Substitutions in a minibinder against a CBS domain-containing protein

The target is a CBS domain-containing protein from Candidatus Methanomassiliicoccus intestinalis, possibly one domain of it.

Target sequence: MDYIEALNNLTAADAMDISPTVLNYEGSLEDALELIANENRPDVAVGTESTIAGFVHAQDITGILAREESINIPLRTFIDSCSLSGSKPCIQVRPEESLMNVMKVMDSWGKDNILVVGENEEPLGVISATGAIKCLWKMVSEPLLTKAGPAEAE

Starting binder, 68 residues: MTVYFRYKNARIEIVKKDGFYYIYVRLKGDLARIIPIYADDDLTGDDVYKAAKEAADELEEEYKKYKQ

This is the structural model for those sequences.
Amino acid sequence: MDYIEALNNLTAADAMDISPTVLNYEGSLEDALELIANENRPDVAVGTESTIAGFVHAQDITGILAREESINIPLRTFIDSCSLSGSKPCIQVRPEESLMNVMKVMDSWGKDNILVVGENEEPLGVISATGAIKCLWKMVSEPLLTKAGPAEAE
Amino acid sequence: MTVYFRYKNARIEIVKKDGFYYIYVRLKGDLARIIPIYADDDLTGDDVYKAAKEAADELEEEYKKYKQ
Repeated sequence: MDYIEALNNLTAADAMDISPTVLNYEGSLEDALELIANENRPDVAVGTESTIAGFVHAQDITGILAREESINIPLRTFIDSCSLSGSKPCIQVRPEESLMNVMKVMDSWGKDNILVVGENEEPLGVISATGAIKCLWKMVSEPLLTKAGPAEAE
Repeated sequence: MTVYFRYKNARIEIVKKDGFYYIYVRLKGDLARIIPIYADDDLTGDDVYKAAKEAADELEEEYKKYKQ
């Protein structure tokens, strides 16, 4: 299956991580730094038990430190601050959105994390750029006996 | 293509359709404004986001006036 065909057949629901790590709003930016460093990850979601409000990226932290600013600030302040979080809102899509459109959103908005939400804005999962690529690769590299392989198998 | 986000008390929905971005701004659940923006090749997501934030801020100011 070629890449474009796969992207149009896959959805946000197919690519999302349903159990992302979420740091509580009441934590600090330093907690995000620690998690990013110790788990060798590019970013981490921030929110509550029932919400995801945004993401802290490694680049956010390196930028803050490069400007000689403190990382000793609450995650709530970071996520709510336009000047600290810049132009990086927590972009949301529905689970039925095509993976092609998800990738267009990532490209057009300069985002590498997309939140997937239900009809009542409830968080269903998170799509990272890496997660989207992994989902795509699994589809295009799948053996001929994918899900069905009905007629050919024994 | 449809995307959503929150900005202060506003729920923002952005629909790209027929060469335009349509920004739906909802305050406290009620649709307060729709802003069409021509989706020029030079228009970025940041430009659309900035327009949505400005509209939400403007509507919040108008809301305060009505509540006296």

The structures here are models, and whether each substitution helped, hurt or changed nothing was likewise computed, not measured.

1. The first design combined two substitutions in the binder, Val3 to Gln and Arg11 to Leu. Val3, on the first strand, lay against Ile91, Val105 and Trp109 of the target. Arg11, on the second strand, formed a salt bridge with the target's Glu121 and a hydrogen bond to Gln92. Owing to the two substitutions together, the complex was predicted to weaken greatly, and the starting binder remained the running best. The model could not place this variant reliably, so it shows no dependable new contacts. A likely reason is that Gln brought polarity to a greasy contact while Leu gave up the charge facing Glu121, though the two effects cannot be separated.

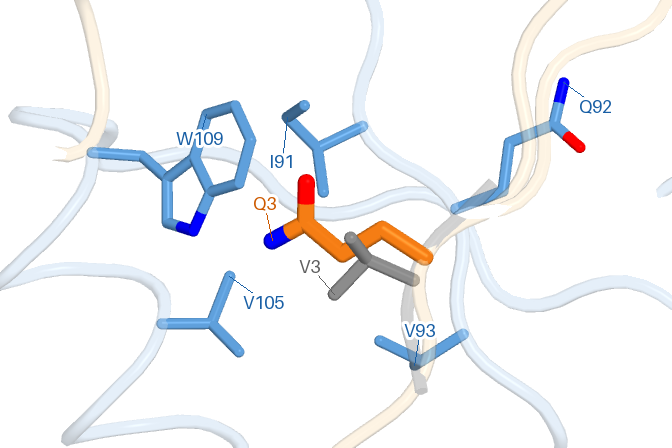
Val3 to Gln, laid onto the earlier design's pose, near target residues Ile91, Val105 and Trp109; the old side chain is gray, the new one orange and the target's residues blue. Throughout, dashed lines are the polar contacts of just the one model drawn; the description keeps to bonds found in a majority of the models.

2. The next design carried Val3 to Ile and Val48 to Ile. Val3 was in the greasy contact just described, and Val48, on the first helix, rested against Trp109. The binder bearing both substitutions was predicted to outperform the running best and took its place. Ile3 and Ile48 kept the same target neighbors. Elsewhere, the backbone of Thr2 gained a hydrogen bond to Glu97, and Phe5 now reached Trp109. Ile is slightly larger than Val and just as nonpolar, so fuller greasy contact probably helped, but the share owed to each position is unknown.

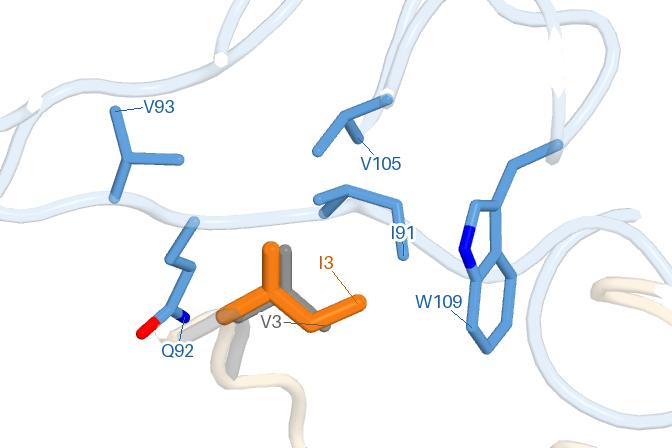
Val3 to Ile, near target residues Ile91, Val105 and Trp109.

3. Phe5 to Val and Arg6 to His came next, both on the first strand. Phe5 lay against Pro89 and Trp109, and Arg6 made a salt bridge with Glu121. For this variant, predicted affinity for the target was lower than that of the running best, which was kept. Val5 still touched Pro89 but no longer Trp109, and His6 held Glu121 through a hydrogen bond instead of a salt bridge. The smaller side chain at position 5 and the weaker charge pairing at position 6 may both have contributed.

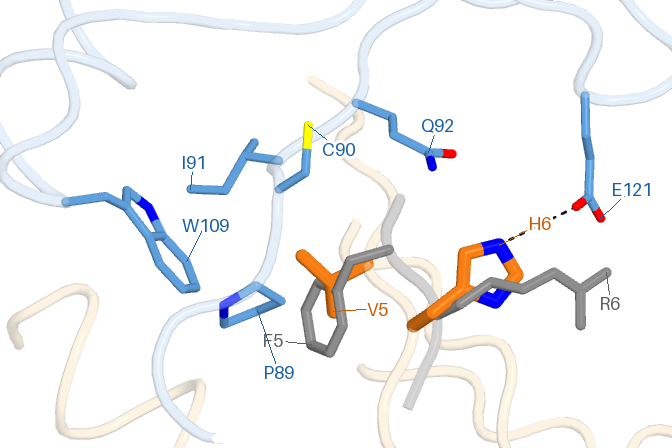
Phe5 to Val and Arg6 to His, near target residues Pro89, Trp109 and Glu121.

4. A single substitution followed, Lys16 to Leu. Lys16 sits on the second strand and had no lasting contact with the target. Owing to Lys16 to Leu, the complex was predicted to strengthen, and this design became the running best. Leu16 did not touch the target either, so the interface contacts do not explain the gain. Any benefit would have to be indirect, and the model does not show how.

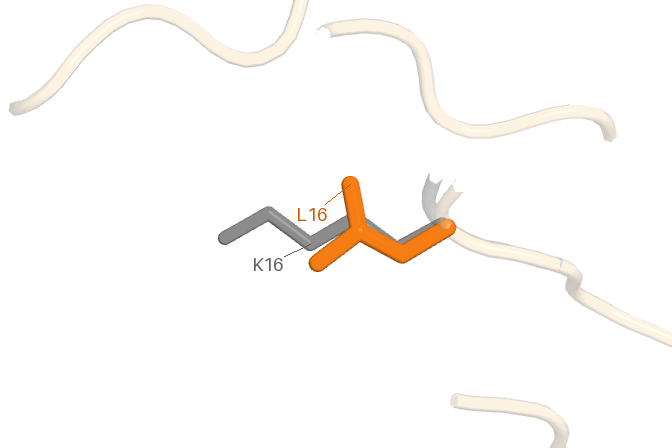
Lys16 to Leu, with no target residue close enough to be drawn.

5. Arg11 was then changed alone, to Ile. As before, Arg11 paired with Glu121 and hydrogen-bonded to Gln92. The binder bearing Arg11 to Ile was predicted to underperform the running best by a wide margin, and it was set aside. Ile11 made only a marginal contact with Glu121. The probable cause is the lost positive charge, since a greasy side chain cannot pair with an acidic one.

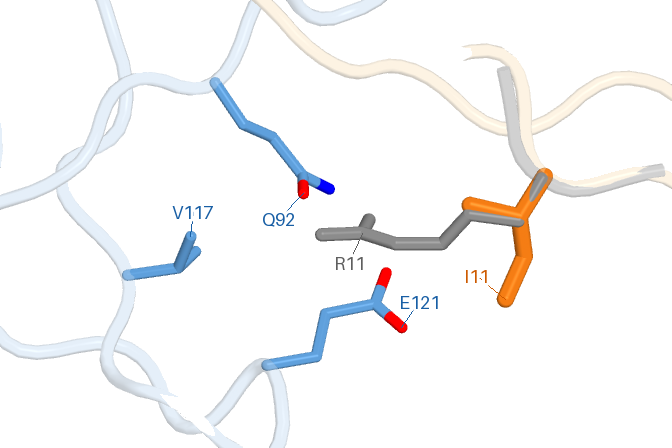
Arg11 to Ile, near target residues Gln92, Val117 and Glu121.

6. On the first helix, Tyr49 was changed to Phe, which removes only a hydroxyl group. Tyr49 rested against Pro89 and Trp109. For the Tyr49 to Phe variant, predicted affinity was lower than the running best's, so the running best stood. Phe49 kept both neighbors, and Lys53 of the binder gained a contact with Gly86, but Phe5 lost its contact with Trp109. The direct contacts of residue 49 therefore do not explain the drop; the hydroxyl may matter in a way they do not capture.

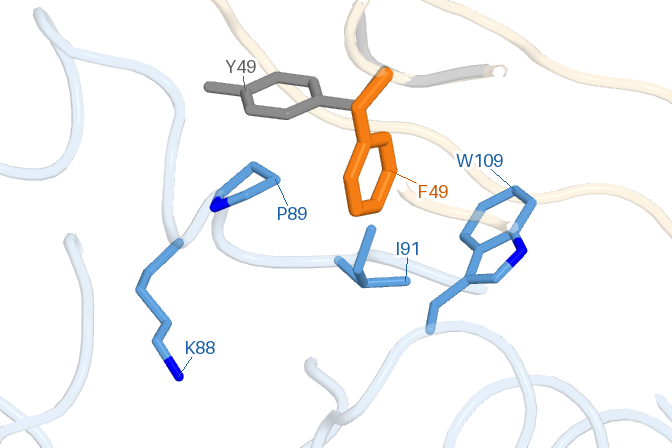
Tyr49 to Phe, near target residues Pro89 and Trp109.

7. Arg6 to Lys was paired with Gly45 to Met. Arg6 formed its salt bridge with Glu121, while Gly45, on the first helix, shared a backbone-to-backbone hydrogen bond with Ser108. Owing to these two substitutions, the complex was predicted to stay about as strong as before, and the running best was not replaced. Lys6 had no lasting contact with the target, and Met45 lay against Ser108 and Trp109, without the former backbone bond. Perhaps the new greasy contact offset the lost salt bridge, but the pair was never split.

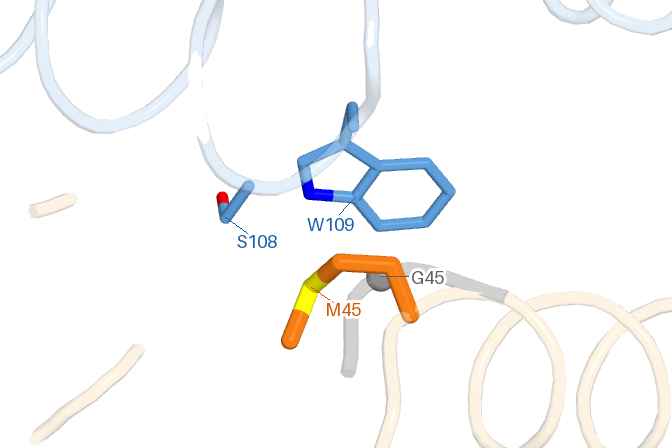
Gly45 to Met, near target residues Ser108 and Trp109.

8. Two first-strand residues changed in the next design, Met1 to Thr and Phe5 to Tyr. Met1 sat against Asn101 and Val105 of the target, and Phe5 against Pro89 and Trp109. The binder bearing both was predicted to fall far short of the running best, which was retained. No reliable placement emerged, so the new contacts cannot be read. Thr is smaller and more polar than Met, and Tyr adds a polar group to Phe; either could have disturbed a nonpolar contact, and this design does not say which did.

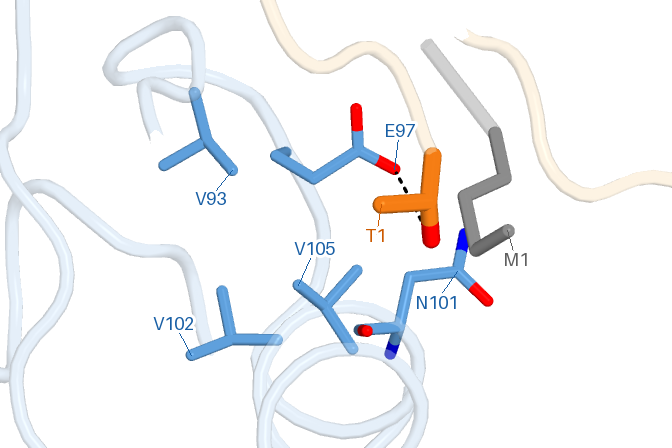
Met1 to Thr, near target residues Asn101 and Val105.

9. The helix was altered at neighboring positions, with Ile48 to Trp and Tyr49 to Met. Ile48 rested against Trp109, and Tyr49 against Pro89 and Trp109. For this variant, predicted affinity for the target was far lower than the running best's, and neither substitution was carried forward. Yet Trp48 still touched Trp109, Met49 touched Pro89, Ile91 and Trp109, and Phe5 gained Ile91. The contacts do not account for so large a loss. The much greater bulk of Trp at position 48 is one possible cause.

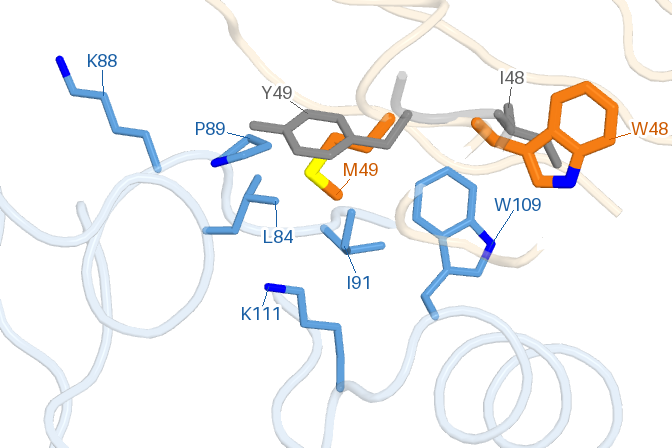
Ile48 to Trp and Tyr49 to Met, near target residues Pro89, Ile91 and Trp109.

10. Tyr4 to Ile was tested alone. Tyr4, on the first strand, shared a backbone-to-backbone hydrogen bond with Gln92, and its side chain lay over Gln92 and Arg94. Owing to Tyr4 to Ile, the complex was predicted to weaken greatly, leaving the running best in place. The model gave no trustworthy position for this variant. Ile lacks both the aromatic ring and the hydroxyl of Tyr, so it is probably a poorer partner for these two polar target residues.

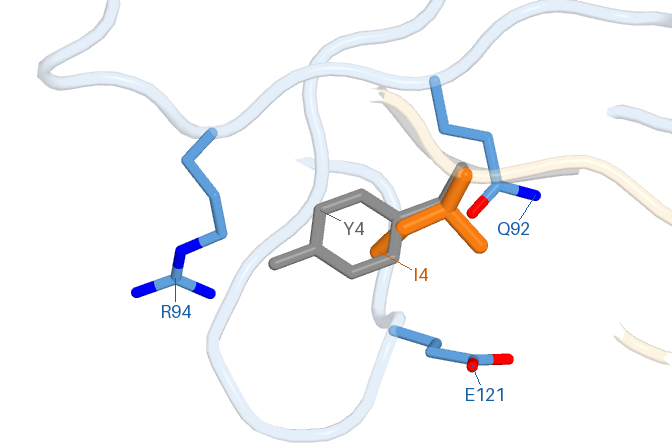
Tyr4 to Ile, near target residues Gln92 and Arg94.

11. Position 5 was revisited with Phe5 to Met. Phe5 was still in contact with Pro89 and Trp109. The binder bearing Phe5 to Met was predicted to underperform the running best, which again went unchanged. Met5 reached the same two residues, but Arg11 lost its hydrogen bond to Gln92. Met is nonpolar but has no aromatic ring, which may make it a weaker partner for Pro89 and Trp109.

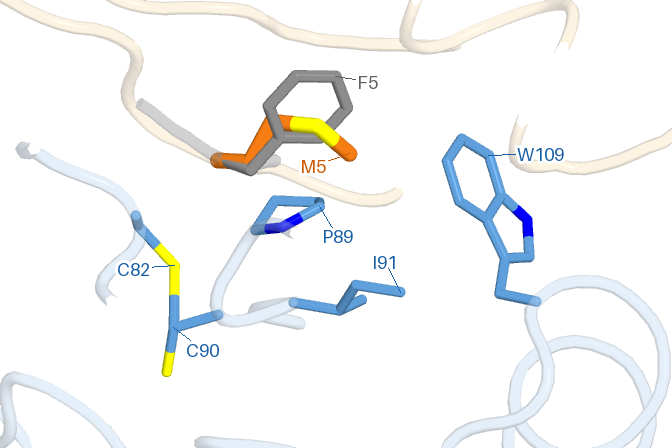
Phe5 to Met, near target residues Pro89 and Trp109.

12. Arg6 to Glu reversed the charge at position 6, where Arg6 had paired with Glu121. For the Arg6 to Glu variant, predicted affinity was far lower than the running best's, and Arg6 was kept. Glu6 placed a negative charge close to the target's own negative Glu121. Repulsion between like charges is the likely reason.

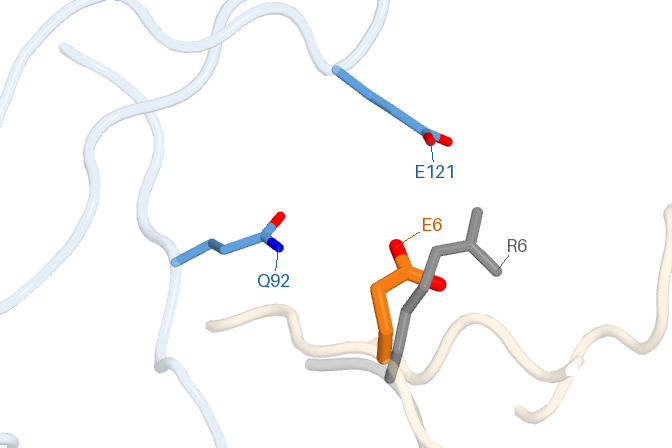
Arg6 to Glu, near target residues Gln92 and Glu121.

13. Met1 was next changed alone, to His. Met1 lay against Asn101 and Val105. Owing to Met1 to His, the complex was predicted to weaken greatly, so the running best held. His1 made only slight contact with Glu97, Asn101 and Val105. His is more polar than Met and probably suits the nonpolar side of this site less well.

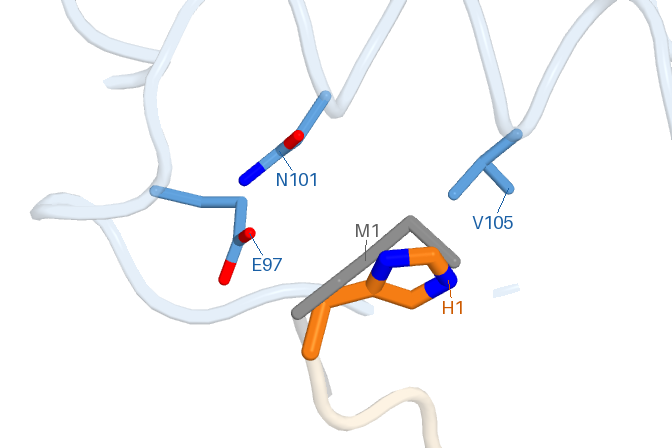
Met1 to His, near target residues Glu97, Asn101 and Val105.

14. Arg11 to Ala removed most of the side chain that paired with Glu121 and hydrogen-bonded to Gln92. The binder bearing Arg11 to Ala was predicted to underperform the running best, and Arg11 stayed. Ala11 had no lasting contact with the target. As with Ile11, the loss of the positive charge is the probable reason.

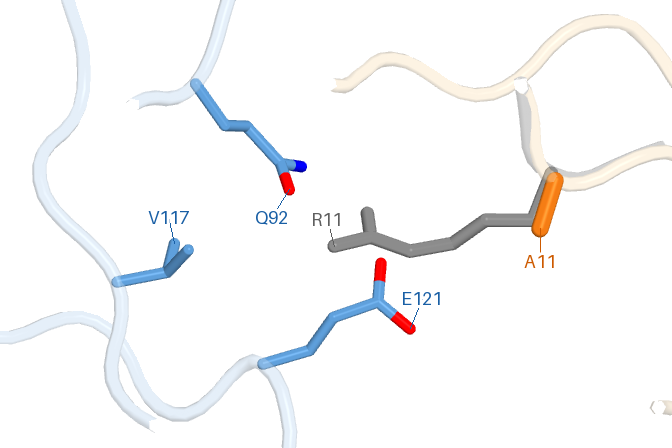
Arg11 to Ala, near target residues Gln92 and Glu121.

15. Gly45 to Ala was combined with Lys67 to Asn. Gly45 shared its backbone hydrogen bond with Ser108, whereas Lys67, in a loop, had no lasting contact with the target. For this variant, predicted affinity was higher than that of the running best, and both substitutions were carried forward. Ala45 lay against Trp109, though the backbone bond to Ser108 was no longer seen; Asn67 still touched nothing on the target. The small nonpolar contact at position 45 may have helped, but the two substitutions were not tested apart.

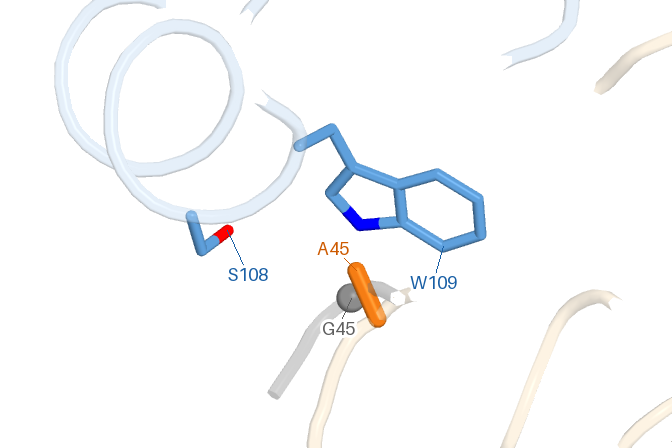
Gly45 to Ala, near target residues Ser108 and Trp109.

16. Tyr7 to Phe, on the first strand, was joined with Ile48 to Tyr on the helix. Tyr7 had no lasting contact with the target, and Ile48 rested against Trp109. Owing to the two substitutions, the complex was predicted to weaken greatly, and the running best was kept. Phe7 picked up a contact with Leu84, but Tyr48 had only a slight one with Trp109. The larger, more polar Tyr probably fits less well there than Ile, although the effect of Phe7 was not isolated.

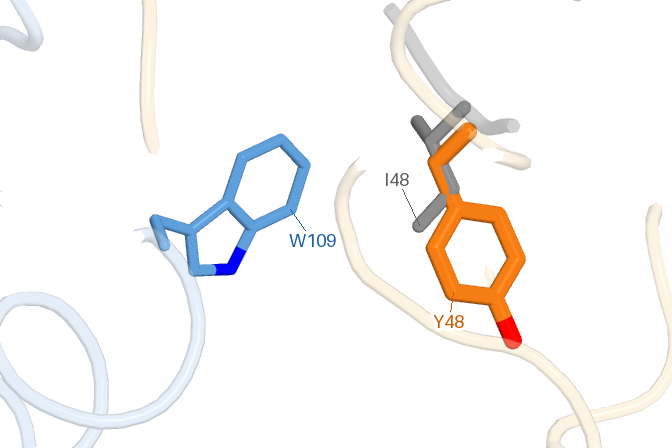
Ile48 to Tyr, near target residue Trp109.

The overall best was therefore the design from the fifteenth paragraph, which carries Val3 to Ile, Lys16 to Leu, Gly45 to Ala, Val48 to Ile and Lys67 to Asn. It was predicted to bind far better than the starting binder.

Final binder: MTIYFRYKNARIEIVLKDGFYYIYVRLKGDLARIIPIYADDDLTADDIYKAAKEAADELEEEYKKYNQ

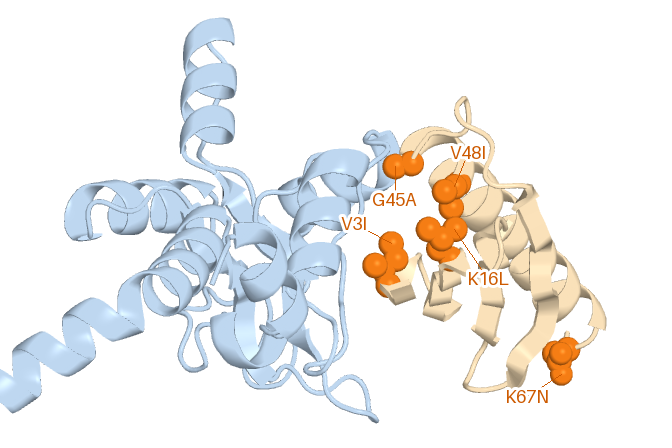
The whole final complex, with the target pale blue, the binder pale orange and the side chains that differ from the start as orange spheres.

What this target wants, as far as the predictions show, is a greasy surface around Trp109 flanked by positive charge facing Glu121. On the first strand, they favor a nonpolar side chain at position 1, where His alone did badly, and Ile at position 3. Position 5 favors Phe: Met alone was worse, and Val and Tyr fared poorly in combinations. Position 4 favors Tyr over Ile, beside Gln92 and Arg94.

For Glu121, the predictions favor Arg at position 11, where both Ile and Ala cost affinity. Position 6 should not be negative; Arg is the safest choice, while Lys was tolerated only alongside Met45. On the helix, Ile at position 48 and Tyr at 49 are favored, and large aromatic residues at 48 are best avoided, though each was tried only with a second substitution. Position 45 appears to accept a small or nonpolar side chain. Leu16 also helped, for reasons the contacts do not reveal, a reminder that residues away from the interface can matter too.